Substitutions in a minibinder against 4a-hydroxytetrahydrobiopterin dehydratase

The target is 4a-hydroxytetrahydrobiopterin dehydratase from Paracoccaceae.

Target sequence: MTAVCLPCSEATPRLVPDDCRARMGGLHSDWVLDPAATCITRSFAFKGFAKPVQLANLCAWYAEKSGHHPDIAFGWGYARVTYTTHEIGGLSEVDFATAEGLDRLLA

Starting binder sequence: STVFRIRLENGDLVILVFDDDQDLVAQEYSDDIEVDVERESPGVYVVTIRDKDGNVTEVRLRVQ

The predicted pose of the binder on its target:
Amino acid sequence: MTAVCLPCSEATPRLVPDDCRARMGGLHSDWVLDPAATCITRSFAFKGFAKPVQLANLCAWYAEKSGHHPDIAFGWGYARVTYTTHEIGGLSEVDFATAEGLDRLLA
Amino acid sequence: STVFRIRLENGDLVILVFDDDQDLVAQEYSDDIEVDVERESPGVYVVTIRDKDGNVTEVRLRVQ
Repeated sequence: MTAVCLPCSEATPRLVPDDCRARMGGLHSDWVLDPAATCITRSFAFKGFAKPVQLANLCAWYAEKSGHHPDIAFGWGYARVTYTTHEIGGLSEVDFATAEGLDRLLA
Repeated sequence: STVFRIRLENGDLVILVFDDDQDLVAQEYSDDIEVDVERESPGVYVVTIRDKDGNVTEVRLRVQ
């Protein structure tokens, strides 16, 4: 028996599109999977600019806590949060697990 | 860091995040809620929340 947790130390495998589509059911309904199954994005609508900034700050804090960082975009009236695993050019278990955690934070 | 999730009777949620220095560093709540956060004493904050119906909720938080 090895003292090393091999699954924890292995490269994060890319999920195939059918697996990504199946995992969408565990996420908030506002999450959108791109057609190529390379990223998931949740969009938020607000009045003004202050609330988008607040949402972005919360997502930034959550990214540091979780260890997995999304792309965050915001402007007047909106914020968008996109998860992907850049190292593999697509989606992995970490993207979905982290998005599920964000959903729980916001629920 | 310390996270408070305050659920109002109408189902709305106020999220407040304090860092290890007890400074408020993030917050999130819906557009139709007004939230005021005031330090009452070291480590103690009074949060005043006014919802869309005009109801006022006051919560005291001890930030560890």

All structures and binding outcomes here come from computation, and none has been measured.

Step 1 makes Q27F and S30P in the starting binder, which serves as the reference until a variant outperforms it. Binder Q27, on the third strand, rests against target Q54, and the backbone of loop residue S30 hydrogen-bonds to target K51. The pair is predicted to be tolerated, with essentially no change, and the reference stays. F27 and P30 preserve those contacts, although binder E28 loses target L55 and binder D31 loses its salt bridge to target K51.

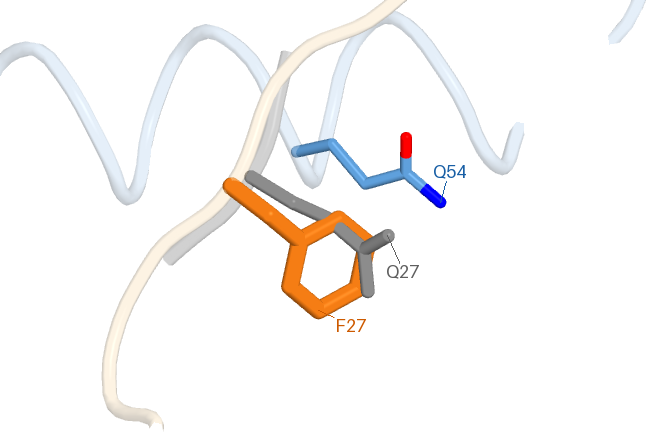
Q27F beside target Q54, with the old side chain in gray, the new one in orange and target residues in blue. These views use one predicted model apiece and draw its polar contacts as dashes; the text counts only contacts that most of the models share.

Step 2 combines A26F, at a third-strand residue touching target L58, with D31V. Binder D31 contacts target F46 and K47 and forms the K51 salt bridge. Computed binding goes down sharply, and the pair is dropped. No reliable complex emerges; a crowded ring at 26 or the lost charge at 31 could be responsible.

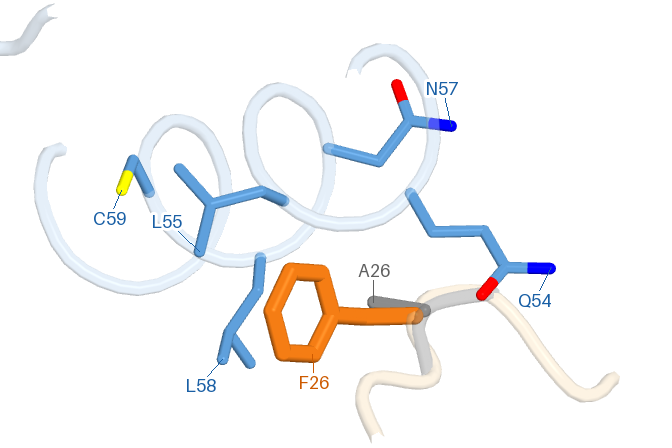
A26F overlaid on the reference pose, near target Q54, L55, N57, L58 and C59.

In step 3, R5F replaces a first-strand arginine that hydrogen-bonds to the backbone of target L105 and A107. Y29F alters a loop residue that lies against target K51 and bonds to it through the backbone. The predicted effect is strongly negative, so neither is kept. The binder's placement becomes uncertain, perhaps because phenylalanine cannot supply the arginine's hydrogen bonds.

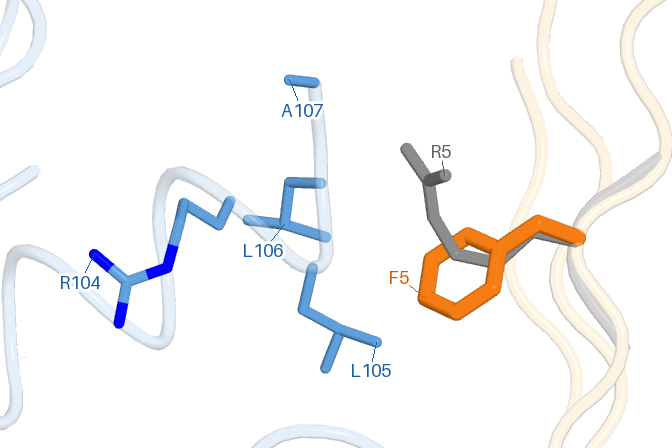
R5F overlaid on the reference pose, near target R104, L105, L106 and A107.

Step 4 introduces S30F and V56E. Binder S30 offers only its backbone bond to target K51, and V56, on the sixth strand, has no consistent target contact. The pair is predicted to be advantageous and becomes the reference. F30 settles against target F46 and L106, while E56 still makes no lasting contact. Nearby, binder V25 gains a backbone bond to target N57, E28 trades target L58 for F46 and a bond to Q54, and D31 loses F46 and its K47 bond. Burial of the ring against nonpolar residues is a plausible reason, though the substitutions are not separated.

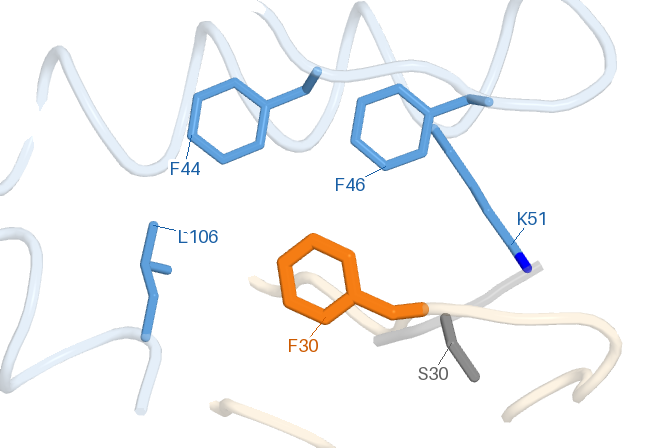
S30F with target F44, F46, K51 and L106.

Step 5 pairs R7K with A26Q. Binder R7, on the first strand, hydrogen-bonds to the backbone of target A107, and A26 still meets target L58. Both are discarded after a large fall in computed binding. The model finds no dependable arrangement. Lysine keeps the charge but may not reproduce arginine's bond, and glutamine may be too large for position 26.

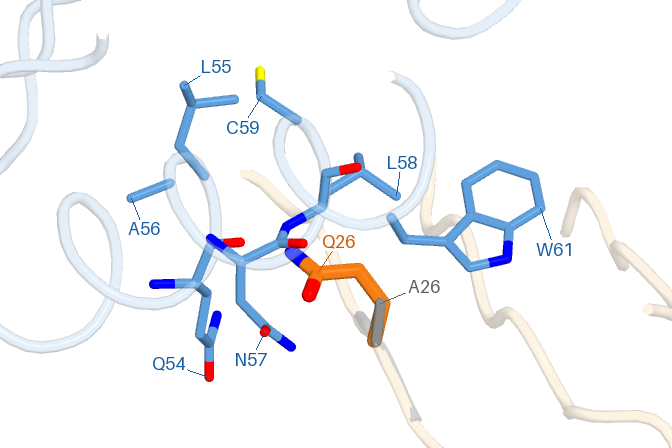
A26Q overlaid on the reference pose, near target Q54, N57, L58 and W61.

Step 6 makes Y29W and D31A in the binder's loop, where Y29 now touches target K51 and Q54 and the D31 backbone bonds to K51. Computed binding goes up, and this variant is the new reference. W29 lies against target K51 and forms a backbone bond to it, while A31 only grazes it. Binder F30 gains target L55, and binder I33 loses a backbone bond to K51. The broad indole may cover the lysine's aliphatic stem well, although either substitution could account for the gain.

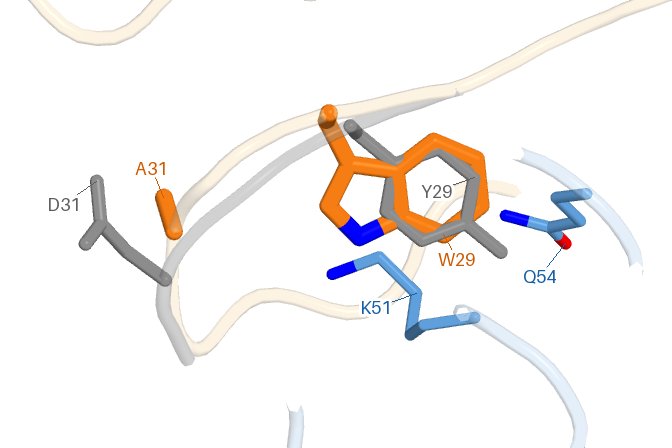
Y29W and D31A with target K51 and Q54.

Step 7 tests A26L and E28L. Binder A26 adjoins target L58, while E28, on the same strand, touches target F46, Q54 and L55 and hydrogen-bonds to Q54 and the L55 backbone. The pair is predicted to be severely damaging and is set aside. With no trustworthy complex to inspect, crowding at 26 and the loss of the glutamate's bonds both remain possible causes.

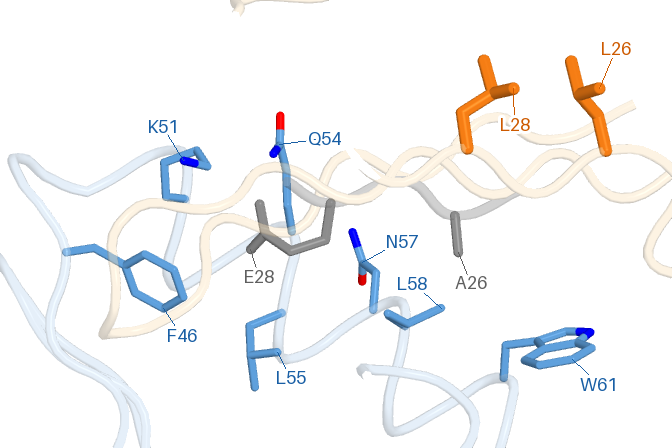
E28L and A26L overlaid on the reference pose, near target F46, Q54, L55 and L58.

In step 8, R7Y replaces the arginine bonded to target A107, and A26W replaces the alanine against target L58. The reference stays, as the predicted effect is heavily negative. The binder has no well-defined position. Tryptophan probably exceeds the room at 26, and tyrosine may miss the bond to the target's last residue.

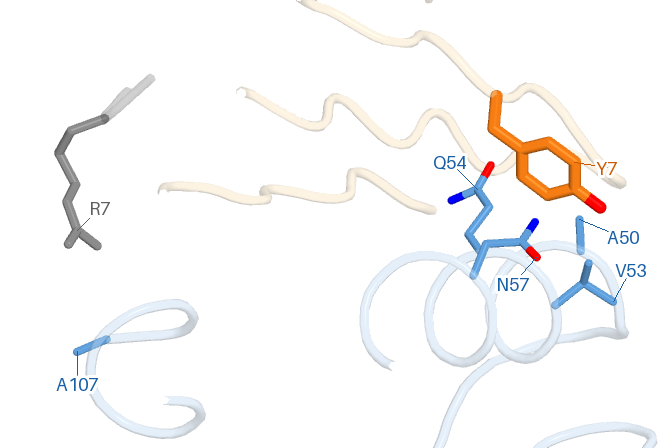
R7Y overlaid on the reference pose, near target A50, V53, Q54, N57 and A107.

Step 9 brings F30I and D32V into the loop. Binder F30 sits among target F44, F46, L55 and L106, whereas D32 only brushes target K47. Computed binding drops steeply, and neither is retained. No convincing complex forms. Branched isoleucine may fill the site less well than a flat ring, but a cost from D32V cannot be excluded.

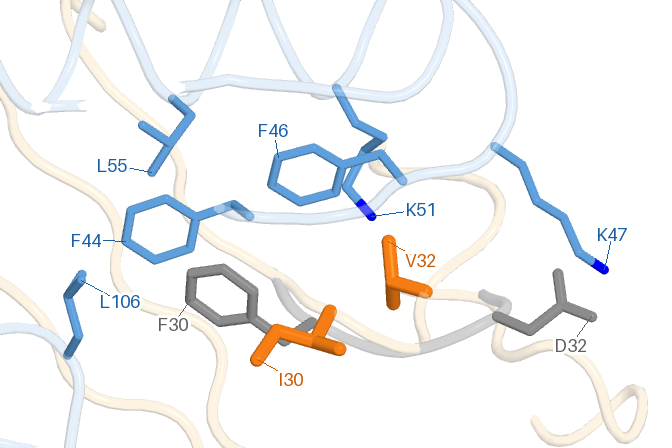
F30I and D32V overlaid on the reference pose, near target F44, F46, K47, L55 and L106.

Step 10 applies R7L and A26V, again at the binder's contacts with target A107 and L58, respectively. This pair is predicted to be highly damaging and is not adopted. The docking is unresolved. Leucine has no side-chain hydrogen-bond donor, and even valine may be too bulky at 26.

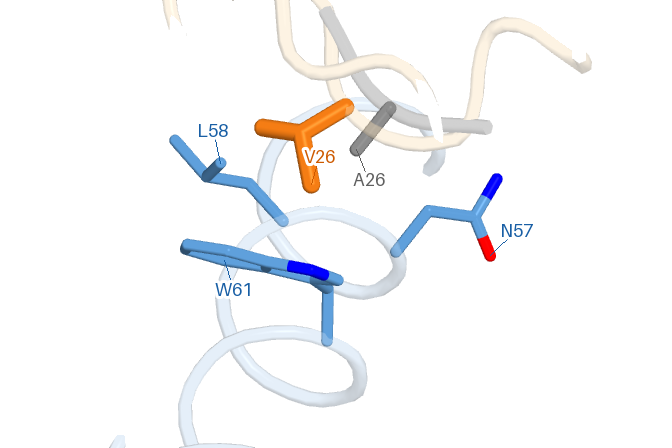
A26V overlaid on the reference pose, near target N57, L58 and W61.

Step 11 joins S1D, at the terminal residue resting on target W61, to E28M, at the glutamate contacting target F46, Q54 and L55. A large negative effect is predicted, leaving the reference in place. No reliable pose is available to explain it. Methionine may give up the glutamate's bonds without enough packing in return, or a charge beside target W61 may be unfavorable.

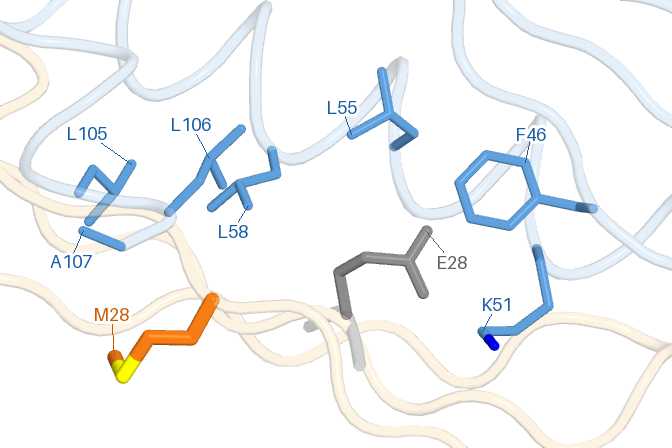
E28M overlaid on the reference pose, near target F46, L55, L58 and L106.

Step 12 consists of R5M and E28D. Binder R5 bonds to the backbone of target L105 and A107, and E28 bonds to target Q54 and L55. Computed binding falls far below the reference, and the variant is abandoned. Its placement is uncertain, possibly because methionine cannot donate the arginine's bonds or aspartate is too short to reach the glutamate's partners.

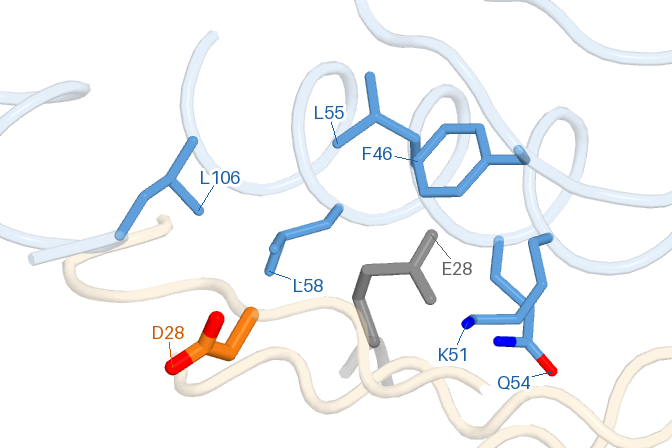
E28D overlaid on the reference pose, near target F46, Q54, L55 and L58.

Step 13 enlarges adjacent third-strand residues with V25F and A26M. Binder V25 has only marginal contact with target W61, and A26 lies on target L58. The predicted effect is very negative, so both are dropped. The model cannot place the binder with confidence; added bulk may hold the strand away from the target helix.

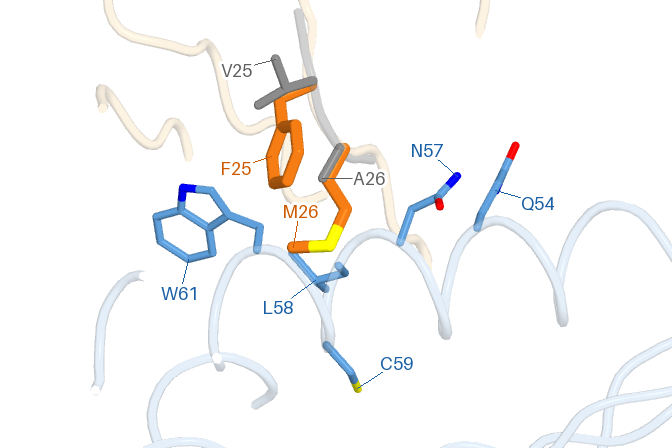
A26M and V25F overlaid on the reference pose, near target Q54, N57, L58 and W61.

In step 14, I15E accompanies A26L. Binder I15, on the second strand, touches target L58, L105 and L106, and A26 shares the L58 contact. The combination is predicted to be very damaging, and the reference is unchanged. No credible complex results. Burying a carboxylate among leucines is likely costly, and position 26 may again be overfilled.

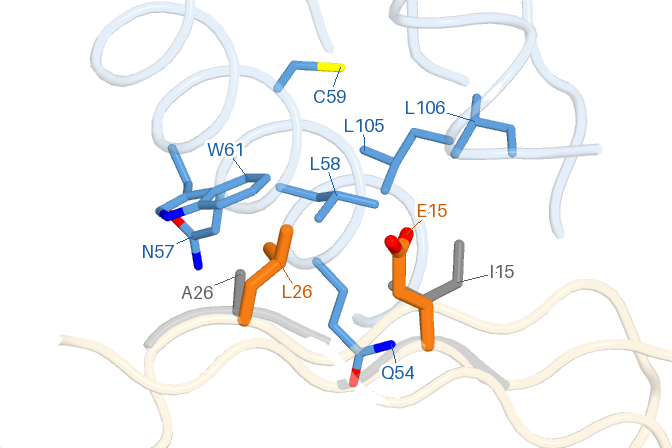
I15E and A26L overlaid on the reference pose, near target L58, W61, L105 and L106.

Step 15 makes W29Y and F30A. Binder W29 packs against and backbone-bonds to target K51, and F30 contacts target F44, F46, L55 and L106. Computed binding goes down markedly, so the reference stands. The complex is poorly defined. Tyrosine was present at 29 in earlier references, which suggests that emptying the site at 30 matters, though this is not tested alone.

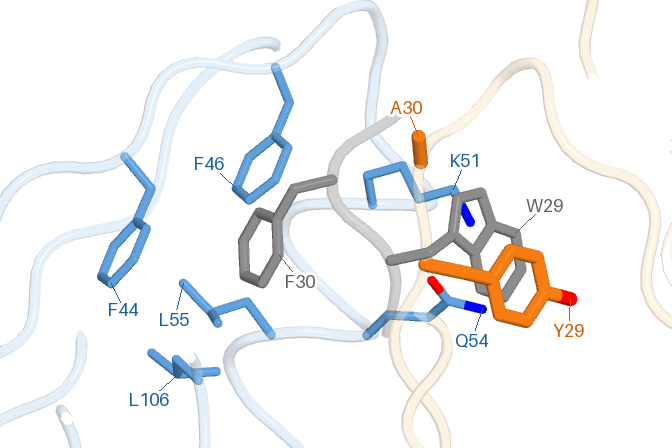
F30A and W29Y with target F44, F46, K51, Q54, L55 and L106.

Step 16 couples R5A with F30V, replacing the arginine bonded to target L105 and A107 and the ring beside target F44, F46, L55 and L106. The pair is rejected on a strongly negative prediction. No dependable pose remains, consistent with losing either the hydrogen bonds or the aromatic packing.

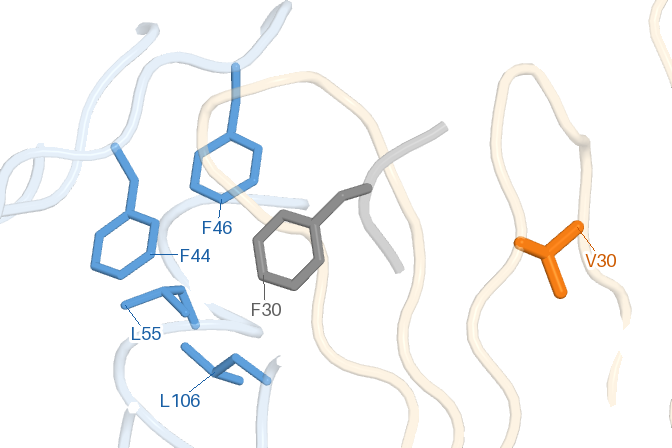
F30V overlaid on the reference pose, near target F44, F46, L55 and L106.

Step 17 introduces I15T and E28F. Binder I15 lies against target L58, L105 and L106, and E28 contacts target F46, Q54 and L55, with hydrogen bonds to the last two. The predicted effect is positive, and the variant becomes the reference. F28 spans target F46, Q54, L55, L58 and L106, while T15 only skims L58 and L105. Binder R5 gains a bond to the backbone of target R104 and loses the one to A107, and F30 loses target L55. The ring's nonpolar packing may outweigh the lost bonds, with the smaller threonine making room, but their contributions are not separated.

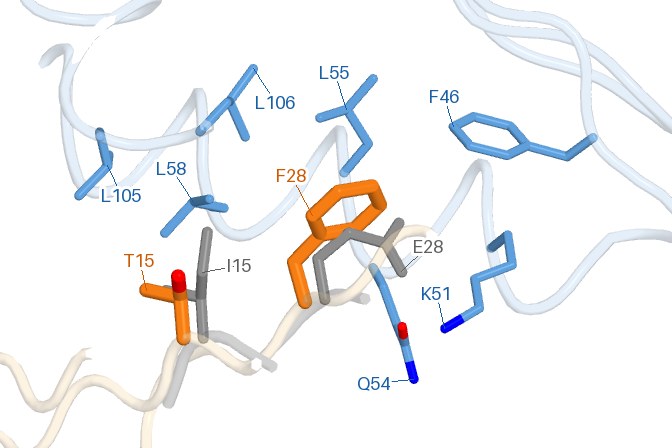
E28F and I15T with target F46, Q54, L55, L58, L105 and L106.

Step 18 tests S1E, at the serine touching target W61, and F28W, at the ring spanning target F46, Q54, L55, L58 and L106. The pair is predicted to be strongly damaging and is not kept. E1 touches and hydrogen-bonds to target W61, W28 adds target K51 to the earlier contacts, and binder Q27 gains target Q54. However, binder W29 no longer packs against target K51, and F30 loses target F46. The larger ring may displace its neighbors, or the acidic terminus may be unfavorable; the contacts do not fully explain so large a loss.

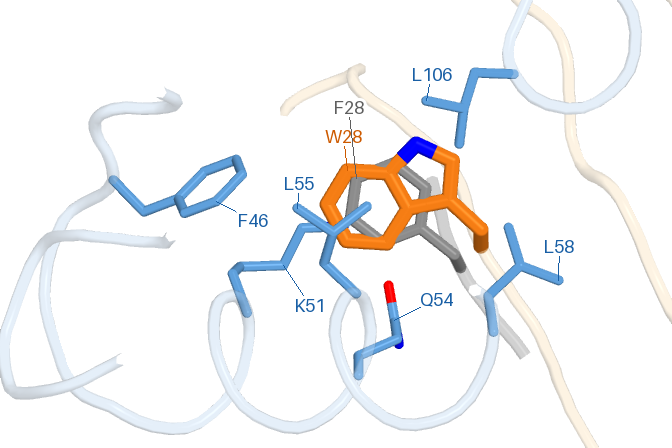
F28W with target F46, K51, Q54, L55, L58 and L106.

The best design is the step 17 variant, carrying I15T, E28F, Y29W, S30F, D31A and V56E. Its predicted binding is far better than that of the starting binder, and its interface is modelled with confidence.

Final binder sequence: STVFRIRLENGDLVTLVFDDDQDLVAQFWFADIEVDVERESPGVYVVTIRDKDGNETEVRLRVQ

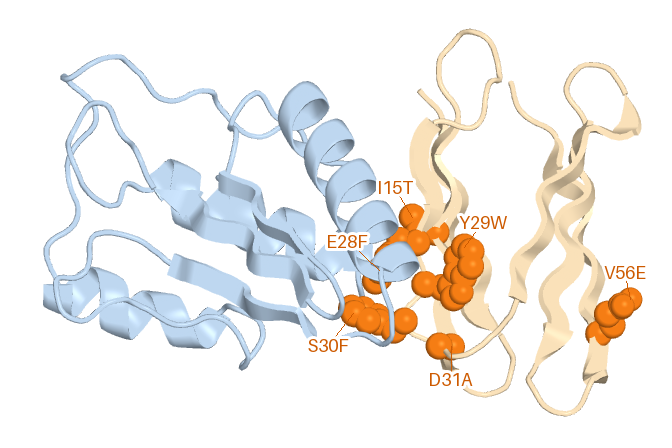
The final complex, with the target in pale blue, the binder in pale orange and side chains that differ from the start as orange spheres.

Against this target, the predictions favor an aromatic run at binder positions 28 to 30. Phenylalanines at 28 and 30 together cover target F44, F46, L55, L58 and L106, and tryptophan at 29 lies along target K51 and Q54 with a backbone bond to K51. They also favor alanine at 26 against target L58, and arginines at 5 and 7 bonded to the backbone of target R104 and A107. Binder S1, V3 and V17 supply small, uncharged contacts to target W61, L13 meets target A107, and threonine at 15 is compatible with F28.

The predictions argue against anything larger than alanine at 26, replacing either arginine, acidic residues at 1 or 15, aliphatic replacements for F30, and leucine, methionine, aspartate or tryptophan at 28. Every substitution is tested with a partner, so these preferences are inferences, best supported where the pattern recurs, as at positions 26 and 30.